# Shaping an antibody against CutA

A lone tryptophan, set among tyrosines and glutamates, marks this binding site on the divalent-cation tolerance protein CutA. The binder is an antibody Fv. All structures and binding effects here are model predictions, so experiments might tell a different story.

Target sequence: MEKNQDLQIVFVTTNHYENASMMARNIISEQLAACCSVVPNVTSFYNWEEKLIENNEYMMIIKTTAEKLNDLENRIQQLHEYEIPEIIAIPASSVSLSYLNWMNRVLPSNDNNL

Starting design: VH: EVQLVESGGGLIQPGGSLRLSCAASGLDPRDRRRSWVRQAPGKGLEWVSVIINERKTYYADSVKGRFTISRDNSKNTLYLQMNSLRAEDTAVYYCARLPGVGDSWGQGTLVTVSS VL: DIQMTQSPSSLSASVGDRVTITCQASQDVLFVFNWYQQKPGKAPKLLIYDISKLKTGVPSRFSGSGSGTDFTFTISSLQPEDIATYYCQQFSYFPFTFGQGTRLEIK

Folding the sequences together gives this model.
Amino acid sequence: MEKNQDLQIVFVTTNHYENASMMARNIISEQLAACCSVVPNVTSFYNWEEKLIENNEYMMIIKTTAEKLNDLENRIQQLHEYEIPEIIAIPASSVSLSYLNWMNRVLPSNDNNL
Amino acid sequence: EVQLVESGGGLIQPGGSLRLSCAASGLDPRDRRRSWVRQAPGKGLEWVSVIINERKTYYADSVKGRFTISRDNSKNTLYLQMNSLRAEDTAVYYCARLPGVGDSWGQGTLVTVSS
Amino acid sequence: DIQMTQSPSSLSASVGDRVTITCQASQDVLFVFNWYQQKPGKAPKLLIYDISKLKTGVPSRFSGSGSGTDFTFTISSLQPEDIATYYCQQFSYFPFTFGQGTRLEIK
């Protein structure tokens, strides 16, 4: 396991598989993320406008780099169906070397944009 | 099940104003993105406007500056304020859950702009 | 603005025929590309999203394909209830745009 400063795991929830799938396809094709998994059958509990809400949702688990986070968030905000989407990033403390190498190959740095 | 019902269409003279409403039921309280799409008689579909939130609204060039999209969350109602109406604004106006793939459309309300 | 050009504008075919409609975008729209069906006097209905994915409840005779700027909608065996106007749409970039429509009739 390699200690890592750059790999980010981003969680996004949405109400429809179709929205999750569409966002995933676009963020991967635009090189805003290296990988996106969609987890179905997530039960979410939260207060919204002073009511307790229980909803079935889909969770996206997105692997990207810190450099891409702002552009990733902006694109998710554009494509997401919610007014206030859940978008939470956490840094990976360690990553396997082979996976890190793969990620760096598929997500070139913006500084190398020539 | 989401249901969308448009109202407020009618006959108006060029230069006039009209406000369309779209009442929603069965709506996810977090999913309030809505679009207006119009269809002139015998013509194709034209996207008009979307509201993502109170600070993010977008318009087709043909209506920019004349139409204003807004919503009242307490009533789950979307509005389209149409000013400076022109004959080419004559259309059936649909309320729809766009952008996205959670497709729900109302049945439309007719706006006729003629002298 | 992204122009969406459908071909043909109208089409007549017999029950059982394979029907093909094309849509050309003026620039790459990635995967944010849908096909709609609109029957006379009714609101449009989503058939196909993300280029090729069938909406739940849509018959398997409908299909979509393509990439980038060139897209194809196919009905493998035309049925009488498929009389409608069909529209392509992108919403990858504002303003969202529809094709001009293809009116499909039975001979």
């Amino acid at each position: 396991m390699e200690k890592n400063q750059d790999l980010q795991i981003v969680f996004v929830t949405t109400n429809h598989y179709e929205n999750a799938s569409m966002m995933a396809r676009n963020i991967i094709s635009e090189q805003l993320a290296a990988c996106c998994s969609v987890v179905p059958n997530v039960t979410s509990f939260y207060n919204w406008e002073e009511k307790l809400i229980e909803n079935n949702e889909y969770m996206m688990i997105i692997k990207t780099t810190a450099e891409k986070l702002n552009d990733l968030e902006n694109r998710i905000q554009q494509l997401h169906e919610y007014e206030i989407p859940e978008i939470i990033a956490i840094p990976a403390s360690s990553v396997s070397l082979s996976y890190l190498n793969w990620m760096n190959r598929v997500l070139p740095s913006n500084d190398n944009n020539l | 099940e989401v249901q969308l019902v448009e109202s407020g269409g009618g006959l108006i003279q060029p230069g006039g104003s009209l406000r369309l409403s779209c009442a929603a039921s069965g709506l996810d309280p977090r999913d309030r993105r809505r679009s207006w799409v119009r269809q002139a008689p015998g013509k194709g579909l034209e996207w008009v406007s979307v509201i993502i939130n109170e600070r993010k609204t977008y318009y087709a060039d043909s209506v920019k500056g004349r139409f204003t999209i807004s919503r009242d969350n307490s009533k789950n109602t979307l509005y389209l304020q149409m000013n400076s109406l022109r004959a080419e604004d004559t259309a059936v106006y649909y309320c729809a859950r766009l952008p996205g793939v959670g497709d729900s459309w109302g049945q439309g309300t007719l706006v006729t702009v003629s002298s | 603005d992204i122009q969406m050009t459908q071909s043909p504008s109208s089409l007549s075919a017999s029950v059982g025929d394979r029907v093909t409609i094309t849509c050309q975008a003026s620039q790459d729209v990635l995967f944010v590309f849908n096909w709609y069906q609109q029957k006379p006097g009714k609101a449009p209905k989503l058939l196909i999203y993300d280029i090729s994915k069938l909406k739940t409840g849509v018959p398997s005779r409908f299909s979509g394909s393509g990439s980038g700027t060139d897209f194809t909608f196919t009905i493998s065996s035309l049925q009488p209830e498929d009389i409608a106007t069909y529209y392509c749409q992108q919403f990858s970039y504002f303003p969202f745009t529809f094709g001009q429509g293809t009116r499909l009739e039975i001979k």

Numbering is sequential along each chain. Binder residues are marked VH or VL, and all others belong to CutA.

At the start, VH Arg30 lies against Tyr46, Trp48 and Tyr82 and forms a salt bridge with Glu57. VH also faces Glu18, Glu49, Glu81 and Glu83, while VL covers helices bearing Met22, Arg25 and Arg75. Each mutant is built from and compared with the working design, the best so far, and its substitutions are kept only if it ranks better.

## 1. VH positions 30 and 99

Changing VH arginine 30 to lysine and VH proline 99 to leucine is predicted to be harmful. The model cannot place this mutant reliably, so its contacts are unknown. Lysine lacks the flat guanidinium group that suits an aromatic pocket, but the leucine could also be responsible.

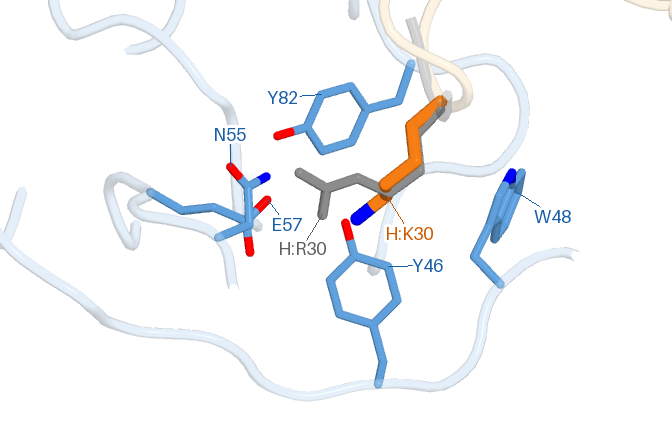
VH arginine 30 to lysine near Tyr46, Trp48, Glu57 and Tyr82, with the old side chain gray, the new orange and target residues blue. The close-ups each come from a single predicted structure, whose polar contacts are dashed; the text counts only contacts that most of the models share.

## 2. VH positions 99 and 101

With VH proline 99 to serine and VH valine 101 to tyrosine, the modelled interaction gets stronger. Valine meets only Glu18, whereas tyrosine also reaches Asn19 and hydrogen-bonds to His16. Serine hardly contacts Glu81 but may relax the loop, since VH Arg97 and the VH Gly100 backbone now engage that glutamate. Both substitutions are kept.

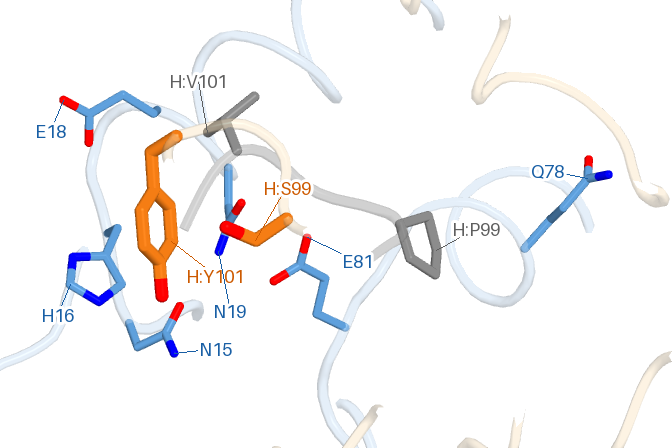
VH valine 101 to tyrosine and VH proline 99 to serine, with His16, Glu18, Asn19 and Glu81.

## 3. VH positions 32 and 101

The mutant combining VH arginine 32 to isoleucine with VH tyrosine 101 to glutamine ranks far worse. No dependable structure emerges. Plausible costs are the arginine's salt bridges to Glu49 and Glu83 and the ring's fit against His16.

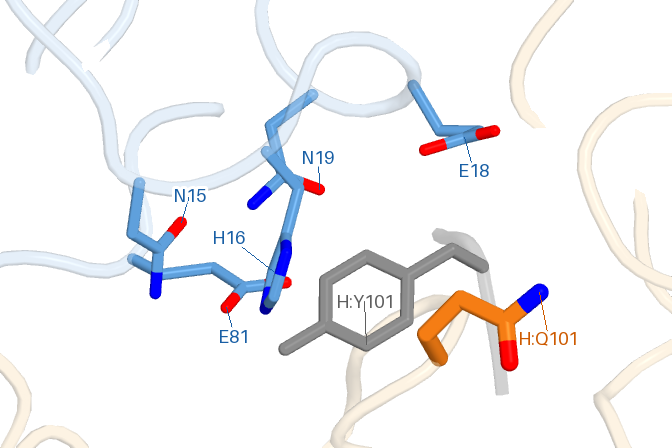
VH tyrosine 101 to glutamine beside His16, Glu18 and Asn19.

## 4. VH positions 31, 52 and 102, VL position 52

Together, VH aspartate 31 to alanine, VH isoleucine 52 to valine, VH glycine 102 to serine and VL serine 52 to aspartate are predicted to boost binding. Alanine still touches Glu81 without pressing a negative charge against it. That relief is the likeliest explanation, as the other positions make little contact, though no substitution is tested alone. All four enter the working design.

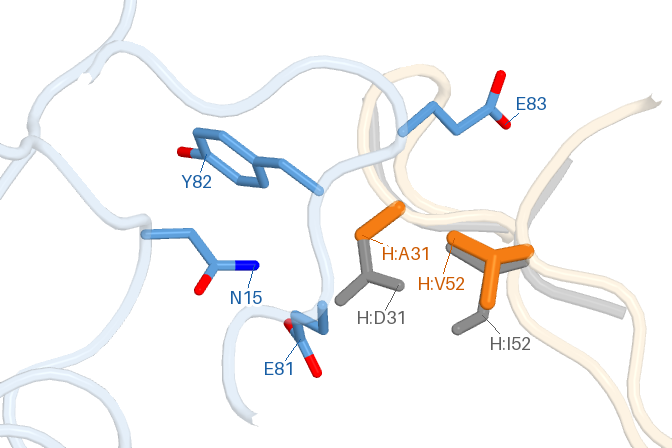
VH aspartate 31 to alanine and VH isoleucine 52 to valine, with Glu81, Tyr82 and Glu83.

## 5. VH positions 31 and 97

After VH alanine 31 to serine and VH arginine 97 to proline, the antibody is less likely to bind, by the model. Serine adds a hydrogen bond to Glu81, but proline gives up the salt bridge there, probably the more valuable interaction.

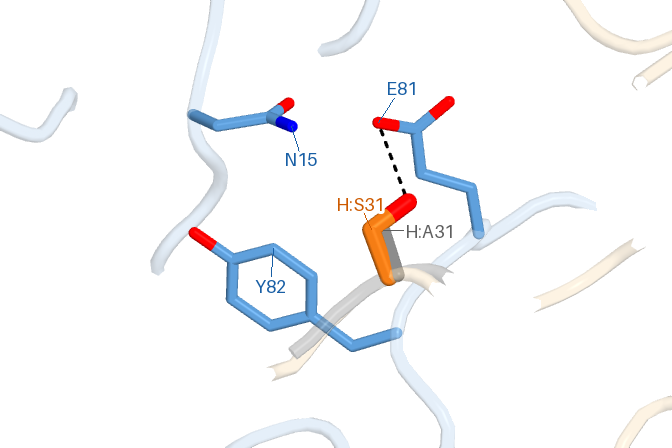
VH alanine 31 to serine near Asn15, Glu81 and Tyr82.

## 6. VH position 101, VL position 31

Pairing VH tyrosine 101 to histidine with VL phenylalanine 31 to asparagine is predicted to diminish binding. Histidine hydrogen-bonds to Asn19 instead of His16, and asparagine only grazes Arg25, where phenylalanine rests. Both new side chains are smaller and may bury less surface.

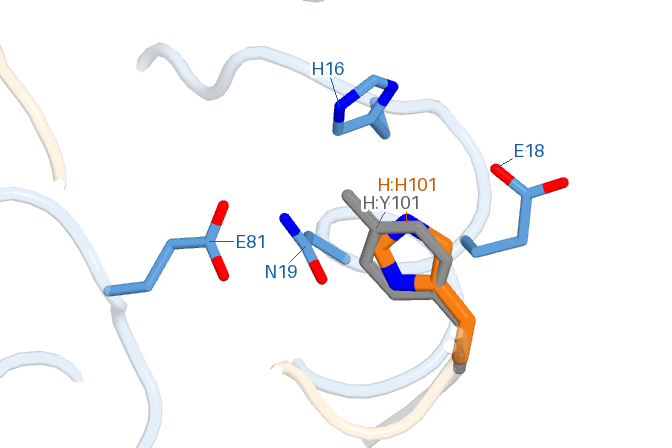
VH tyrosine 101 to histidine among His16, Glu18 and Asn19.

## 7. VH position 99, VL position 93

The modelled interaction gets weaker with VH serine 99 to aspartate and VL tyrosine 93 to arginine. The arginine pairs with Glu30, but replaces packing against Arg75 with a like charge. VH Arg30 also loses its bridge to Glu57, which may add to the cost.

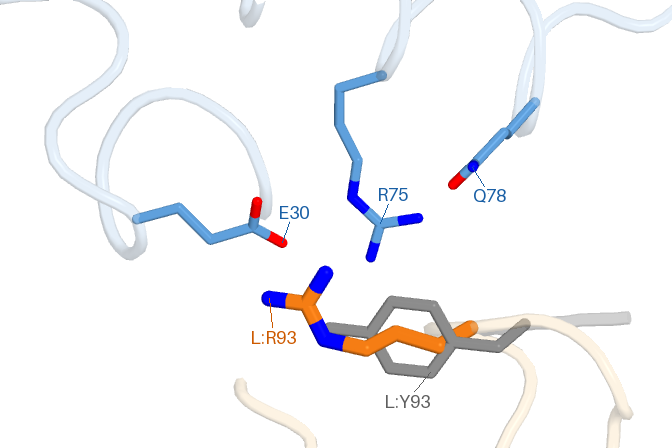
VL tyrosine 93 to arginine, with Glu30, Arg75 and Gln78.

## 8. VH position 32, VL position 30

This mutant, VH arginine 32 to leucine plus VL leucine 30 to serine, ranks worse. Serine gains hydrogen bonds to Asn26, Ser29 and Glu30, and the new leucine leans on Glu83. These apparently fail to repay the lost Glu49 salt bridge and the lost backbone bond from VH Pro29 to Trp48.

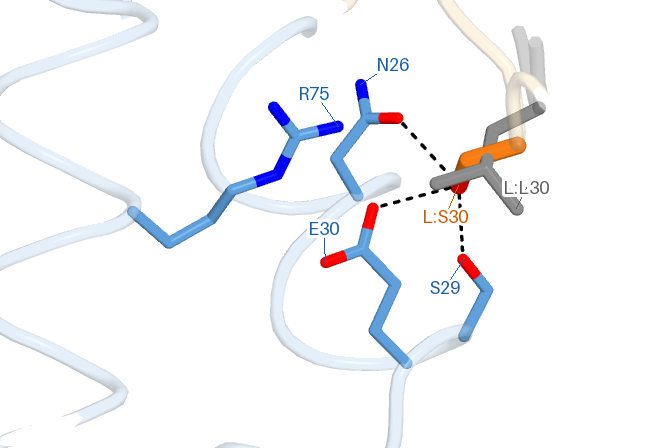
VL leucine 30 to serine beside Asn26, Ser29 and Glu30.

## 9. VH positions 32, 97 and 101, VL position 49

Combining VH arginine 32 to alanine, VH arginine 97 to tyrosine, VH tyrosine 101 to lysine and VL tyrosine 49 to aspartate is predicted to be very harmful. Salt bridges to Glu49 and Glu81 disappear, lysine touches only Glu18, and aspartate abandons the VL contact with that residue. New hydrogen bonds to Glu81 seem poor compensation.

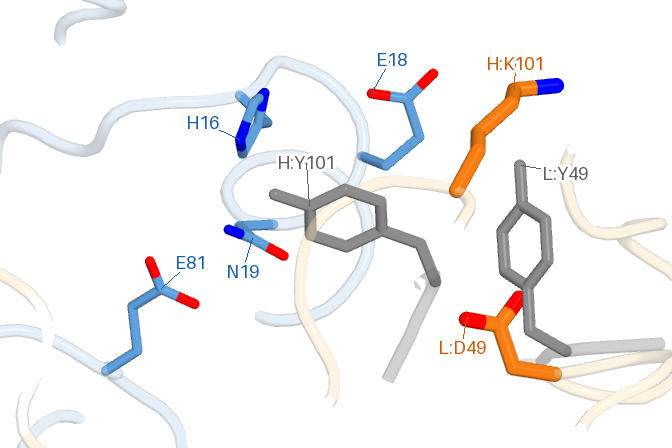
VH tyrosine 101 to lysine and VL tyrosine 49 to aspartate, with His16, Glu18 and Asn19.

## 10. VH positions 33 and 101, VL positions 31 and 50

VH arginine 33 to leucine, VH tyrosine 101 to arginine, VL phenylalanine 31 to methionine and VL aspartate 50 to serine make binding far less likely, by the model. The mutant's placement is too uncertain to interpret, although removing the rings that cover His16 and Arg25 may contribute.

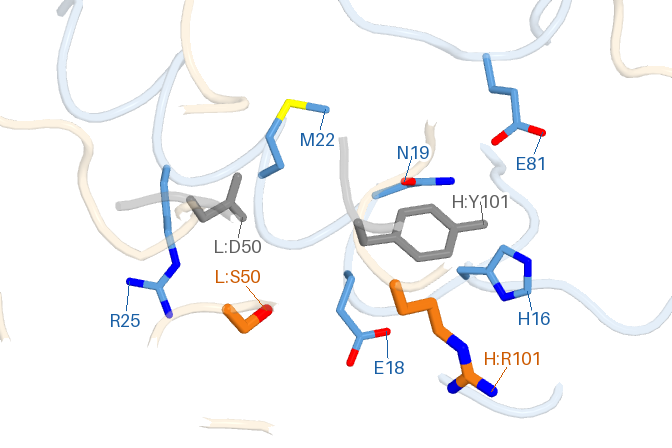
VH tyrosine 101 to arginine and VL aspartate 50 to serine, with His16, Glu18, Met22 and Arg25.

## 11. VL positions 50 and 92

With VL aspartate 50 to leucine and VL serine 92 to tyrosine, the design ranks worse. Leucine settles against Met22, and tyrosine against Glu30 and Arg75. However, serine's side-chain hydrogen bond to Arg75 goes, as does the packing of VL Tyr93 there, suggesting that added bulk displaces useful contacts.

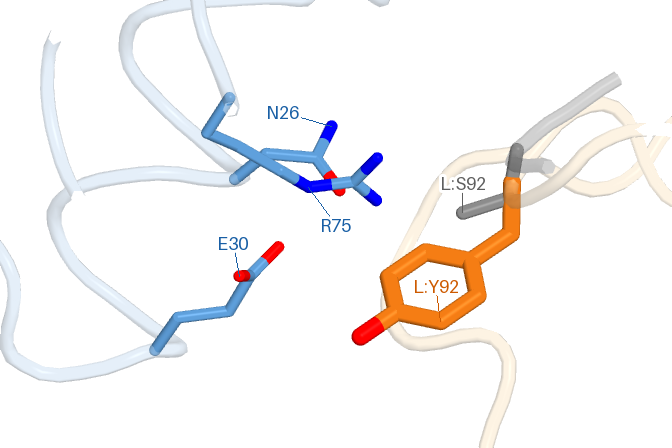
VL serine 92 to tyrosine near Asn26, Glu30 and Arg75.

## 12. VL positions 31 and 94

Changing VL phenylalanine 31 to glutamine and VL phenylalanine 94 to serine weakens the modelled interaction. Glutamine lies against Asn26 instead of Arg25. Since VL Phe94 only brushes Gln78, losing the ring on Arg25 seems the likelier cause.

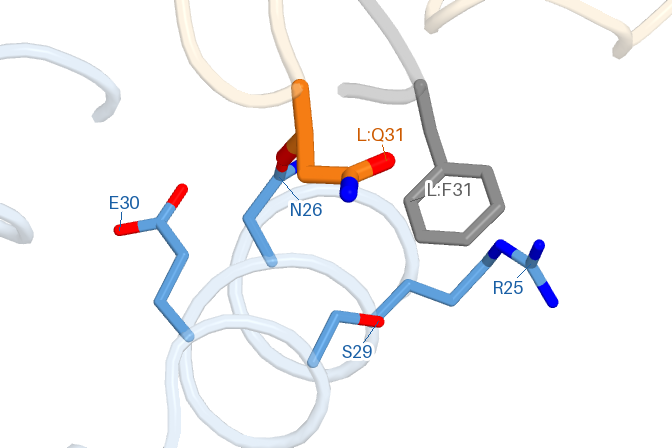
VL phenylalanine 31 to glutamine beside Arg25 and Asn26.

## 13. VL positions 30 and 91

VL leucine 30 to glycine with VL phenylalanine 91 to tyrosine is predicted to be helpful. Glycine gives up packing against Asn26 and Glu30, and tyrosine scarcely reaches Met22, so the benefit looks indirect. VL Phe31 gains packing and a backbone hydrogen bond with Asn26, and VH Ser102 bonds to Glu81, although VH Tyr101 loses its hydrogen bond to His16. This becomes the working design.

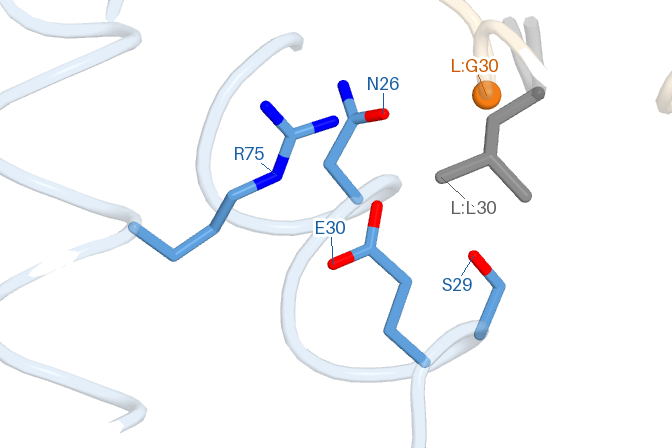
VL leucine 30 to glycine near Asn26, Ser29 and Glu30.

## 14. VH positions 97 and 101

Predicted binding diminishes with VH arginine 97 to serine and VH tyrosine 101 to leucine. Glu81 loses both the salt bridge and its bond to VH Ser102, while leucine reaches Glu18 but not His16. Either substitution could explain the decline.

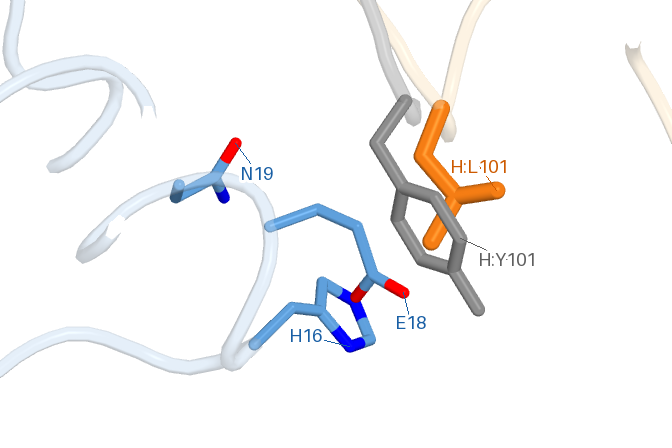
VH tyrosine 101 to leucine, with His16, Glu18 and Asn19.

## 15. VH positions 31, 52 and 97, VL position 31

A mutant carrying VH alanine 31 to histidine, VH valine 52 to tyrosine, VH arginine 97 to asparagine and VL phenylalanine 31 to glutamine ranks far worse. The new side chains hydrogen-bond to Asn15, Arg25 and the Gln78 backbone. Yet the salt bridges from VH Arg97 to Glu81 and VL Asp52 to Arg25 vanish, which may matter more.

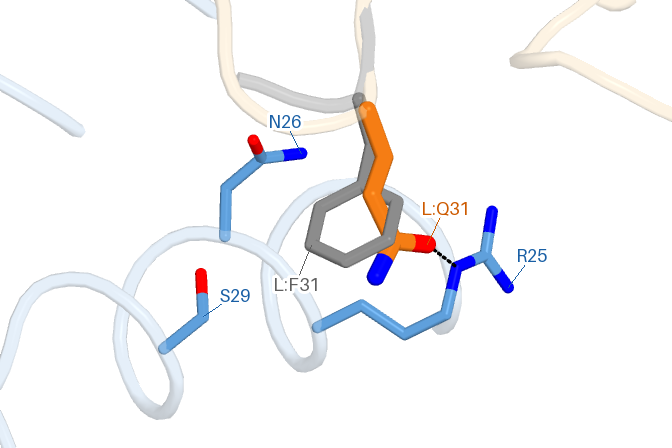
VL phenylalanine 31 to glutamine, with Arg25, Asn26 and Ser29.

## 16. VL positions 31 and 93

VL phenylalanine 31 to tyrosine plus VL tyrosine 93 to arginine is predicted to be harmless, with no clear gain. The new ring preserves contact with Arg25 and Asn26. Arginine surrenders packing against Arg75 and Gln78, which appears dispensable here. The working design stays.

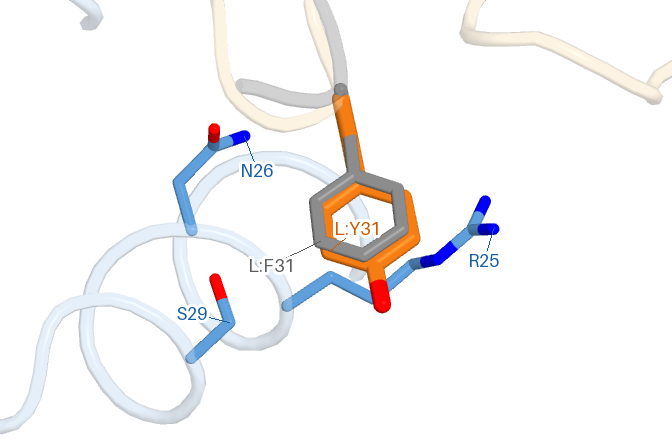
VL phenylalanine 31 to tyrosine beside Arg25, Asn26 and Ser29.

## 17. VL positions 31 and 94

Combining VL phenylalanine 31 to tyrosine with VL phenylalanine 94 to tyrosine leaves the modelled interaction about the same. The first ring again covers Arg25 and Asn26, while VL position 94 has no lasting contact before or after. Neither substitution is kept.

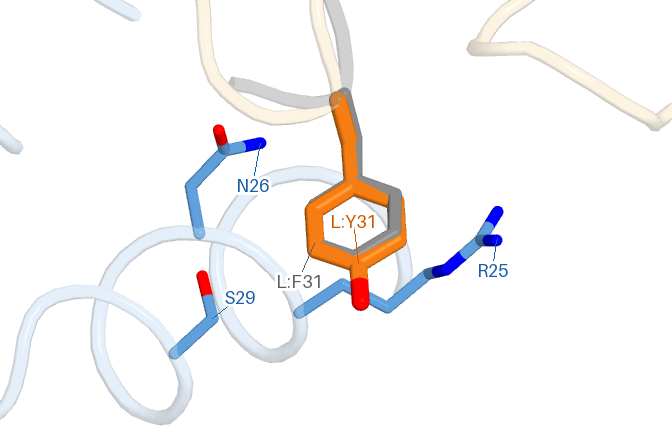
VL phenylalanine 31 to tyrosine, shown with Arg25, Asn26 and Ser29.

## What the predictions favor

The best design overall is mutant 13, which includes the substitutions of mutants 2 and 4. It ranks far better than the start, and its predicted interface is moderately confident.

Final design: VH: EVQLVESGGGLIQPGGSLRLSCAASGLDPRARRRSWVRQAPGKGLEWVSVIVNERKTYYADSVKGRFTISRDNSKNTLYLQMNSLRAEDTAVYYCARLSGYSDSWGQGTLVTVSS VL: DIQMTQSPSSLSASVGDRVTITCQASQDVGFVFNWYQQKPGKAPKLLIYDIDKLKTGVPSRFSGSGSGTDFTFTISSLQPEDIATYYCQQYSYFPFTFGQGTRLEIK

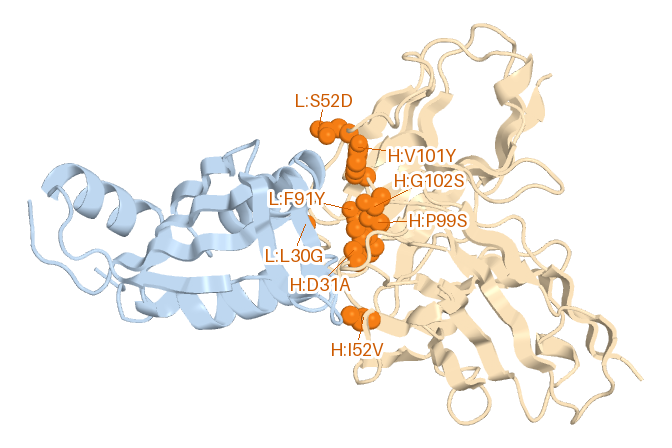
The final complex, with CutA pale blue, the antibody pale orange and side chains that differ from the start as orange spheres.

The predictions favor arginines facing CutA's acidic patch: VH Arg30 in the aromatic pocket by Glu57, VH Arg32 at Glu49 and Glu83, and VH Arg97 at Glu81. Small, uncharged residues such as VH Ala31 and VH Ser102 suit the surroundings of Glu81.

They also favor aromatic rings, with tyrosine at VH position 101 over His16 and Glu18, and phenylalanine or tyrosine at VL position 31 over Arg25 and Asn26. Nearby, glycine fits VL position 30, and VL Ser92 offers Arg75 a hydrogen bond. Because the substitutions come in groups, each preference is an inference.

By the model, a binder should avoid placing an acid against Glu81, replacing those rings with smaller or nonaromatic side chains, and trading the arginines' salt bridges for neutral contacts.